Mutating a minibinder against a ribosomal-protein-alanine N-acetyltransferase

The starting design is a 77-residue minibinder that meets its target, a ribosomal-protein-alanine N-acetyltransferase from Alphaproteobacteria, through loops and strands. All structures and outcomes here are computed, with no laboratory measurement behind them.

Target sequence: MSFWWFWTQPPVVEEALDEDLPKIADIHSASFKHSWNTQELARMKAQDGTIFLVARRASPYGTRAPLGFLVLRMAADEAEVITVAVSPRQRGRGIGKKLMEAGLRRLYRERCKHLFLEVDAANETAVLLYRSLGFKEVGQRKGYYSASGGDGTALVMRIDLR

Starting binder sequence: MLKRVRASKSKLRLDPETLRVEPAEVEFEGRIIEVGPTMTPLEEGFYRVPARFADTGREVELLVSPLGFLLKVFPKN

The predicted pose of the binder on its target:
């Protein structure tokens, strides 16, 4: 194995550190029209029932910057994907799937029974990813994605974790 | 009478078809907020919900998730 073996390792998913929040804010702003700054993310992270996960590559030289992140909110036995995004230069590498899989495992450990999300029906890539993870459509909201493409339909999807 | 809930323990009850929120008092970050009764759609399925601090009457706006989680309180402007 070469010295660069660490650069080719699959990303790992772990709890976000407060030091990750500036990079999370950058990824969010690159991904969404209305984004949250570091201070807003810190206040969200401090709320009970909020879970921030990051994907990063392992390094012997210290903690690497996040490649993507996932924010979940949980109360009782239900949870919701608040937001998920991958840095634009890191897309197409399975990082979103790894984030979601880690989120599902974390919610299972928390004894959560149901995870919900909403996704623009026109976002075929995201819809296919969520279906591949076992999410099922449980509803629709028409005309609620005012600035998005397509007809503005949101799919409401759920996965049961037991 | 208005139901009082903790934002960390419960969700607002939303009616997306009528764009209304069941009126409630919500404890959030140590303060009580009187919520509703209306909401406005935002991007990504979020909602903007007018509200006020119960102690001062100061008007605020809430960012609310599709499922009804109160995520953020910010000044009305």
């Amino acid at each position: 194995m070469s010295f660069w073996w660490f650069w080719t390792q699959p990303p790992v998913v772990e709890e976000a550190l407060d030091e990750d929040l500036p990079k999370i804010a950058d990824i969010h702003s690159a991904s969404f029209k209305h984004s949250w700054n570091t201070q807003e993310l810190a206040r969200m992270k401090a709320q009970d029932g909020t879970i921030f996960l990051v994907a990063r590559r392992a390094s012997p030289y210290g903690t690497r910057a996040p490649l993507g992140f996932l924010v979940l909110r949980m109360a009782a036995d239900e949870a919701e994907v608040i937001t998920v995004a991958v840095s634009p230069r890191q897309r197409g590498r399975g990082i979103g799937k790894k984030l979601m899989e880690a989120g599902l495992r974390r919610l299972y450990r928390e004894r959560c029974k149901h995870l919900f999300l909403e996704v623009d029906a026109a976002n075929e890539t995201a819809v296919l990813l969520y279906r591949s993870l076992g999410f099922k459509e449980v509803g629709q909201r028409k005309g609620y994605y005012s600035a998005s493409g397509g007809d503005g339909t949101a799919l409401v999807m759920r996965i049961d974790l037991r | 009478m208005l139901k009082r809930v903790r934002a960390s323990k419960s969700k607002l009850r939303l009616d997306p078809e009528t764009l209304r929120v069941e009126p409630a008092e919500v404890e959030f970050e140590g303060r009580i907020i009187e919520v509703g009764p209306t909401m406005t759609p935002l991007e990504e399925g979020f909602y903007r919900v007018p509200a006020r601090f119960a102690d001062t009457g100061r008007e605020v706006e809430l960012l609310v998730s599709p499922l009804g989680f109160l995520l953020k309180v910010f000044p009305k402007n």

The binder's loop from Ser65 to Leu70 lies against the target's strands, around Arg73, Glu80 and Phe116. Binder Phe46 and Leu63 rest on the target's Trp36, while Glu29 and Lys72 form salt bridges to a target helix. Each trial mutates the best binder so far, called the incumbent, and is compared with it.

Does G45I strengthen predicted binding, given that the binder's Gly45, in a strand, only grazes the target's Glu118, Arg141 and Tyr145? No, predicted binding gets weaker, and the variant has no reliable placement on the target. Glycine has no side chain, so a branched isoleucine may crowd this spot or strain the backbone.

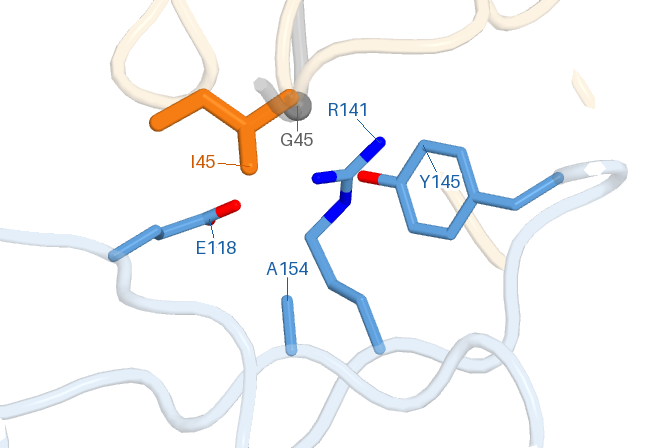
G45I beside the target's Glu118, Arg141 and Tyr145, with the old side chain in gray, the new one in orange and target residues in blue. Dashes in these pictures mark polar contacts in a single prediction; only those that persist from model to model count as bonds in the text.

Where does P41V stand against the incumbent, whose strand residue Pro41 rests on the target's Tyr144? It is predicted to be about level, so the incumbent stays. Valine keeps the contact, suggesting that either small nonpolar side chain suits the aromatic ring. Elsewhere, binder Val5 gains target contacts and Ala7 loses its backbone hydrogen bond to the target's Arg73.

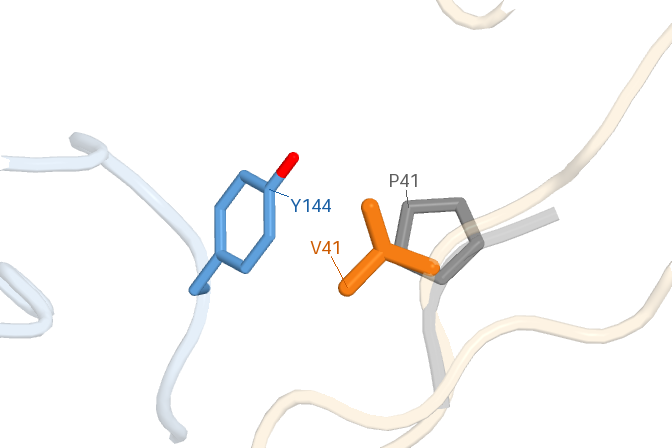
P41V with the target's Tyr144.

Is predicted binding increased, decreased or unchanged by S65Y+L67Y+F69S? In this binder loop, Ser65 and the backbone of Leu67 hydrogen-bond to the target's Glu80, Leu67 lies against Glu80 and Phe116, and Phe69 covers Arg73, Met74, Ala75 and Glu80. Predicted binding is greatly decreased, with no dependable bound structure. Added bulk and a lost aromatic ring could both disrupt the loop's fit, but their effects cannot be separated.

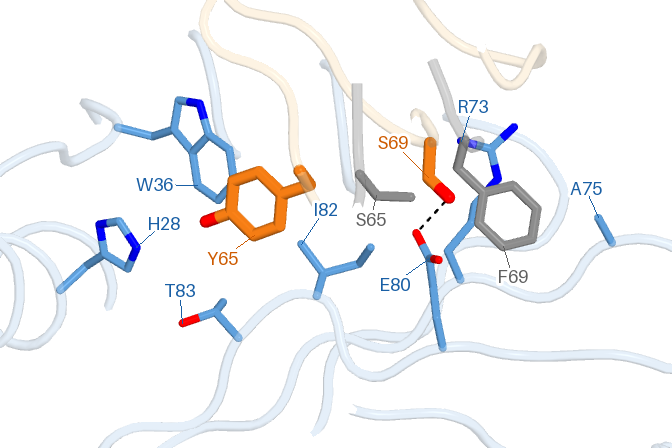
F69S and S65Y near the target's Trp36, Arg73, Ala75, Glu80 and Ile82.

Does E17D+E43K+F69W tighten the modelled complex? Binder Glu17, in a loop, has no steady partner, Glu43 on a strand touches and hydrogen-bonds to the target's His34, and Phe69 sits on the patch around the target's Arg73. No, predicted binding gets much weaker, and the arrangement becomes uncertain. The charge reversal may break the histidine bond, or tryptophan may be too large for the patch.

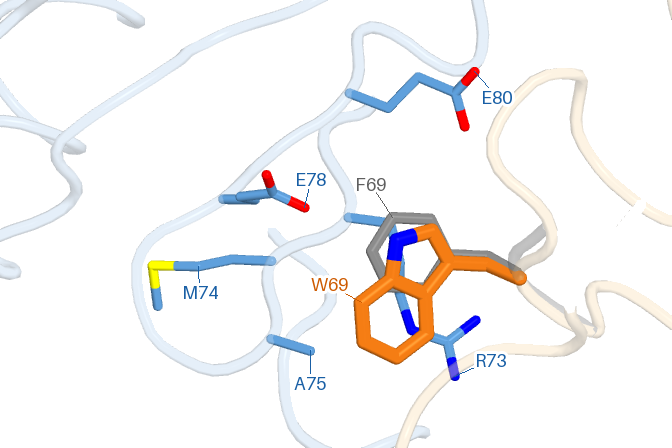
F69W, laid onto the earlier design's pose, with the target's Arg73, Met74, Ala75, Glu78 and Glu80.

How does L19D+F46Q compare with the incumbent, where the loop residue Leu19 brushes the target's Tyr144 and the strand residue Phe46 lies against Trp36 and Ile82? It falls behind in predicted binding and finds no clear position. Both mutations replace hydrophobic side chains with polar ones, and glutamine is probably a poor partner for that nonpolar target surface.

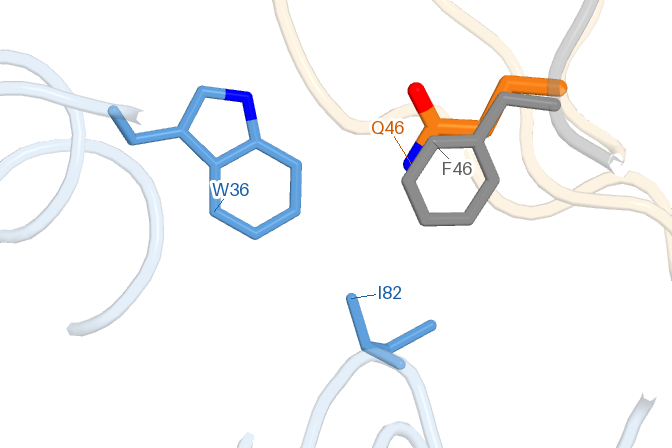
F46Q with the target's Trp36 and Ile82.

What does E17F+L67W do to predicted binding, when binder Glu17 makes no lasting contact and Leu67 sits against the target's Glu80 and Phe116? It decreases it sharply, leaving no trustworthy model of the complex. As with the earlier tyrosine, a broad, rigid ring may not fit at position 67, although neither was tried alone.

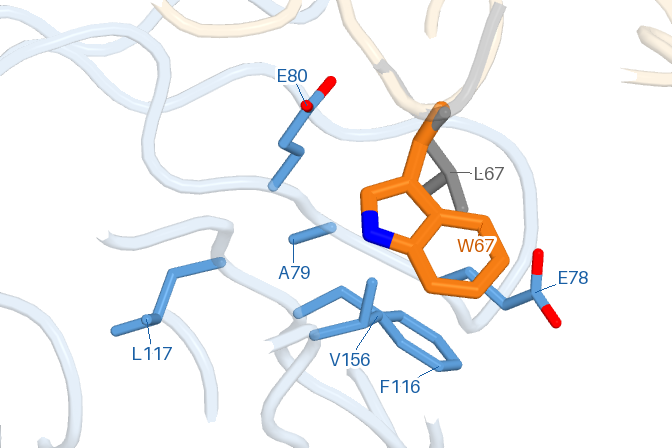
L67W near the target's Glu78, Glu80 and Phe116.

Is E29D+G45H+F69M expected to strengthen binding? The binder's loop residue Glu29 forms a salt bridge with the target's Arg43, Gly45 just reaches the area around Glu118, and Phe69 spans Arg73 to Ala75 and Glu80. No, predicted binding gets weaker. Asp29 loses the bridge, probably because it is shorter. Binder Met69 keeps the target's Arg73 and Ala75 but lets go of Met74 and Glu80. His45 does settle against the target's Glu118, so a side chain can fit there, but the gain apparently cannot offset the losses.

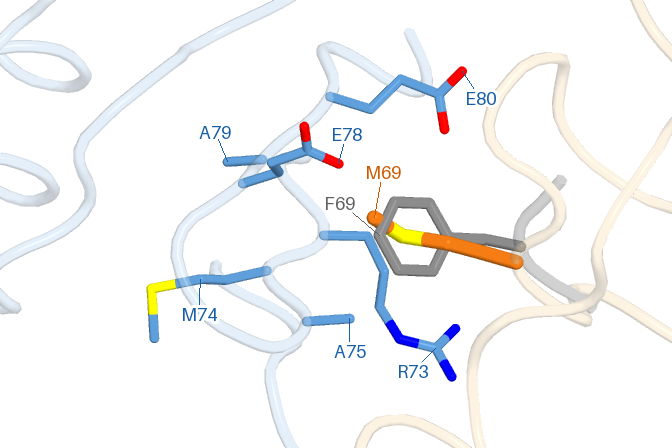
F69M with the target's Arg73, Met74, Ala75 and Glu80.

Where does E44S+F46R+L70F stand? In the incumbent, the loop residue Glu44 touches the target's Phe32, Phe46 rests on Trp36 and Ile82, and the backbone of Leu70 hydrogen-bonds to Arg73. The variant is predicted to trail the incumbent. Ser44 has no steady contact, while Phe70 retains the backbone bond. Arg46 still meets the target's Trp36 and now hydrogen-bonds to the backbone of Ile82, but binder Leu63 loses Trp36. Thinner hydrophobic cover on this tryptophan may be part of the cost.

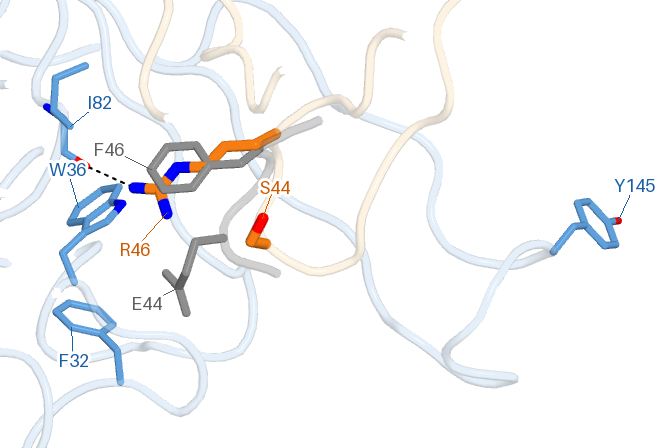
F46R and E44S with the target's Phe32, Trp36, Ile82 and Tyr145.

Does predicted binding rise, fall or hold with L70H, at the binder loop position whose backbone bonds to the target's Arg73? It falls steeply, and the binder's placement becomes unreliable. A backbone contact alone does not explain this. Since the phenylalanine variant kept the bond, a hydrophobic side chain may help hold the loop in shape.

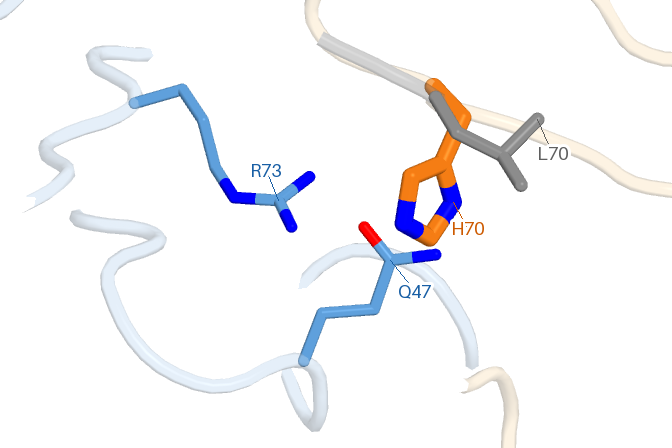
L70H with the target's Gln47 and Arg73.

Does S65A+L67M+L70D improve predicted binding, given that binder Ser65 and Leu67 engage the target's Glu80, Leu67 also meets Phe116, and Leu70 bonds to Arg73? No, it gets far weaker, and no convincing complex emerges. Alanine lacks serine's hydrogen-bonding hydroxyl, and aspartate again makes position 70 polar. Either could be responsible, so this says little about methionine.

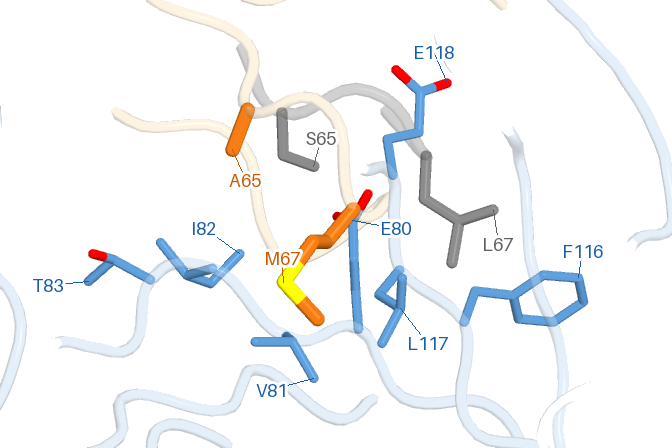
L67M and S65A, laid onto the earlier design's pose, near the target's Glu80, Ile82, Phe116 and Glu118.

How does S65T+K72R rank against the incumbent, whose Ser65 bonds to the target's Glu80 and whose strand residue Lys72 lies against Glu40 in a salt bridge? It is far behind in predicted binding, with its position in doubt. The hydroxyl and the positive charge both survive, so shape may be the problem, either threonine's extra methyl group or arginine's wider tip.

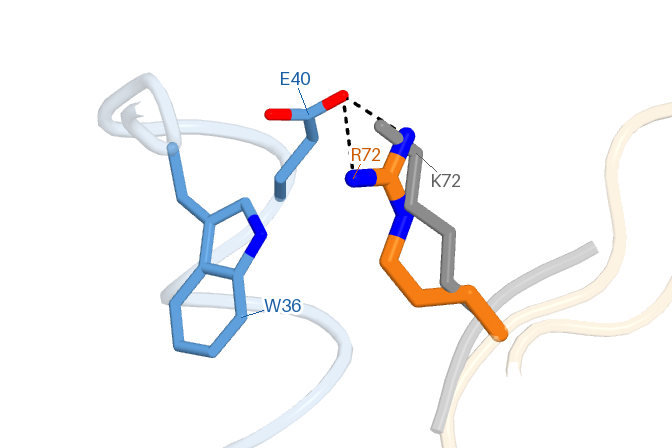
K72R with the target's Trp36 and Glu40.

What is the predicted effect of P41L+F69S, where binder Pro41 touches the target's Tyr144 and Phe69 covers the patch around Arg73? Binding is predicted to decrease greatly, and the model offers no firm arrangement. Valine was tolerated at position 41, which makes the lost phenylalanine ring the likelier cause, though the larger leucine could contribute.

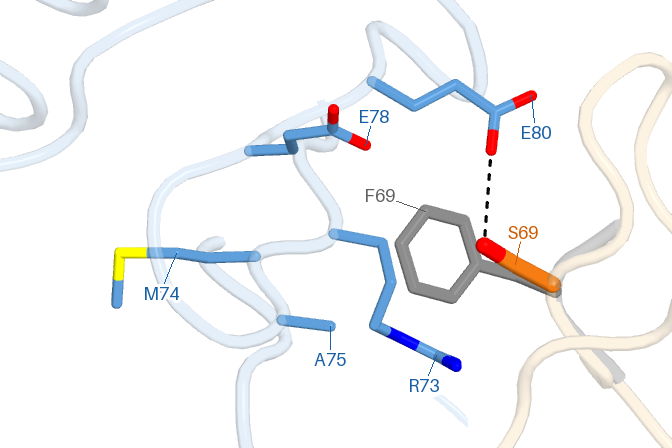
F69S with the target's Arg73, Met74, Ala75 and Glu80.

Does L67R strengthen predicted binding, at the binder position that lies against the target's Glu80 and Phe116 and bonds to Glu80 through its backbone? Yes, it does, and the variant becomes the incumbent. Arginine keeps those contacts and adds a salt bridge to the target's Glu78, against which binder Lys11 now also packs. Its slender, flexible stem can probably stand in for leucine while carrying a positive charge to this acidic patch.

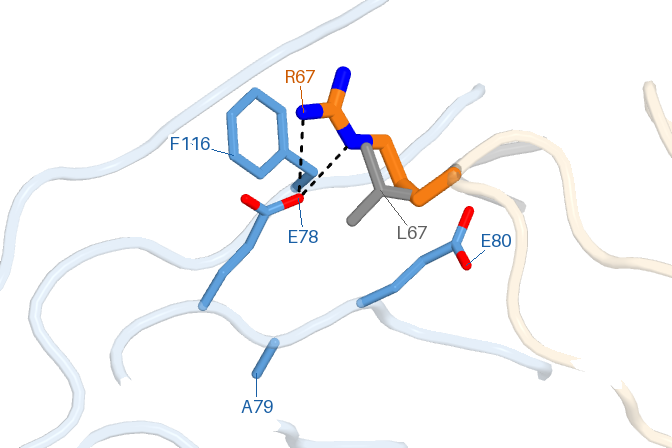
L67R with the target's Glu78, Ala79, Glu80 and Phe116.

Where does E29V+Y47F+F69A stand against the incumbent? Binder Glu29 pairs with the target's Arg43, Tyr47 on a strand hydrogen-bonds to Arg141, and Phe69 covers Arg73 to Ala75 and Glu80. The variant is far behind in predicted binding. Val29 has no lasting partner, Phe47 touches the target's Arg141 without a hydrogen bond, and Ala69 reaches only Arg73. The drop probably reflects polar bonds and packing lost together.

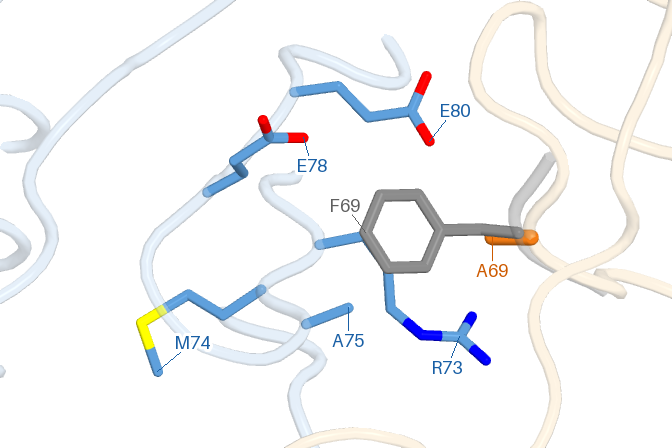
F69A with the target's Arg73, Met74, Ala75 and Glu80.

Is predicted binding increased, decreased or unchanged by S10N+E44Q? Both sit in binder loops, where Ser10 skims the target's Ala75 and Glu44 now only brushes Glu118 and Tyr145. It is increased, and both mutations are carried forward. Asn10 hydrogen-bonds to the target's Gln47, and Gln44 rests on Tyr145. Binder Lys9 gains the target's Asp48, Arg73 and Ala75, while Phe28 and Leu71 lose Gln47. Asparagine's longer reach and the removal of a negative charge near the target's Glu118 could each help.

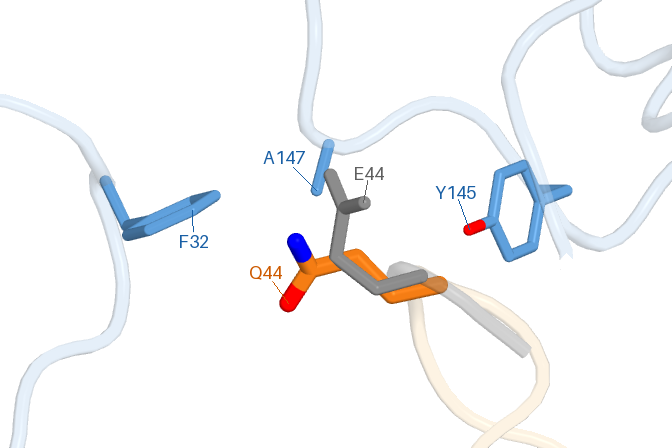
E44Q with the target's Phe32, Tyr145 and Ala147.

Does L42F+R48L+F74Q strengthen predicted binding, given that, of these binder strand residues, Leu42 grazes the target's Tyr144 and Arg48 and Phe74 have no steady contact? Yes, and this variant takes over as incumbent. The new side chains are no more engaged than the old, so their own contacts do not explain the gain. Binder Tyr47 now packs against the target's Arg141, and Lys72 against Met44, which may reflect a subtle adjustment of the binder's sheet.

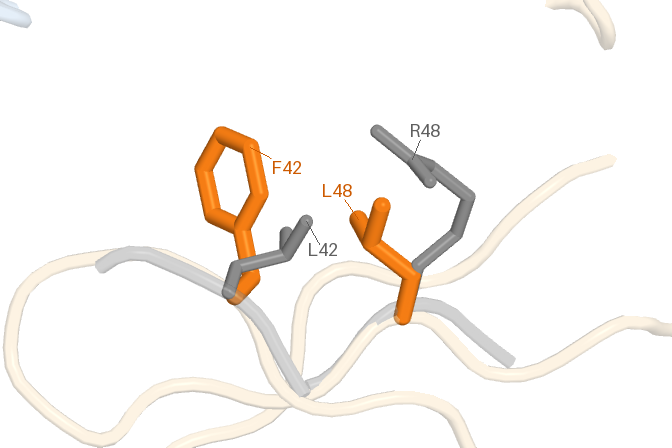
L42F and R48L, with no target residue close enough to be drawn.

How does F46M+R67L+K72H compare with the incumbent? Binder Phe46 rests on the target's Trp36, Arg67 bridges to Glu78 while touching Glu80 and Phe116, and Lys72 bridges to Glu40 and touches Met44. The variant is behind in predicted binding and is set aside. Met46 keeps the target's Trp36 and His72 gains it, though binder Leu63 loses it. Leu67 and His72 retain their predecessors' packing, but both salt bridges vanish, the likeliest source of the decline.

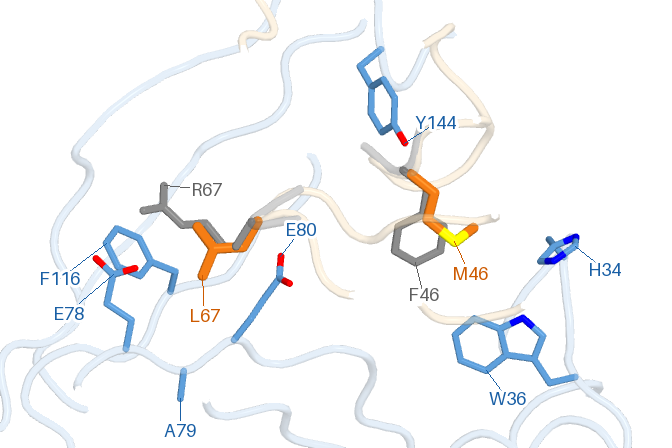
R67L and F46M with the target's Trp36, Glu78, Glu80 and Phe116.

The best design overall is therefore S10N+L42F+E44Q+R48L+L67R+F74Q. It is predicted to bind far better than the starting design, and its interface is modelled with confidence.

Final binder sequence: MLKRVRASKNKLRLDPETLRVEPAEVEFEGRIIEVGPTMTPFEQGFYLVPARFADTGREVELLVSPRGFLLKVQPKN

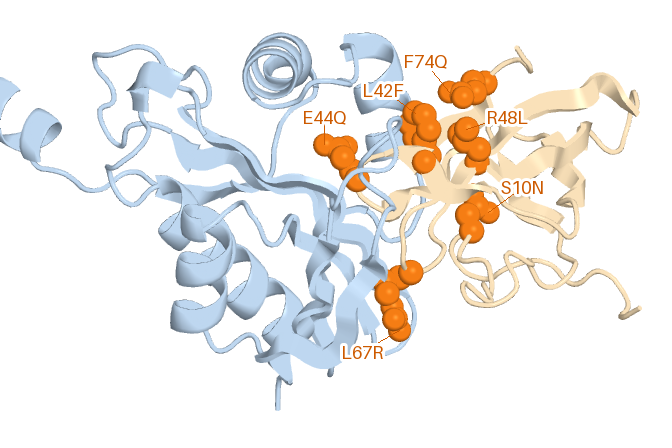
The whole final complex, with the target in pale blue, the binder in pale orange and side chains that differ from the start as orange spheres.

The predictions favor a binder whose loop fits closely around the target's Arg73, Glu78, Glu80 and Phe116. The clearest preference is for arginine at binder position 67, which both packs and pairs with the target's Glu78. Leucine at 70 is preferred to histidine. Serine at 65 and phenylalanine at 69 also look worth keeping, since every variant replacing them fared worse, although always alongside other mutations.

Beyond that loop, the models favor hydrophobic cover for the target's Trp36 and Ile82 from binder Phe46, Leu63 and Leu71. They favor salt bridges from binder Lys11, Glu29 and Lys72 to the target's Glu78, Arg43 and Glu40, and hydrogen bonds from binder Asn10, Glu43 and Tyr47 to the target's Gln47, His34 and Arg141. Proline or valine suits binder position 41, and neutral glutamine appears to suit 44.

The predictions argue against isoleucine at binder position 45 and polar residues at 70. More tentatively, they discourage large rings at 67, small residues at 69, polar residues at 46, and mutations that give up a salt bridge to the target.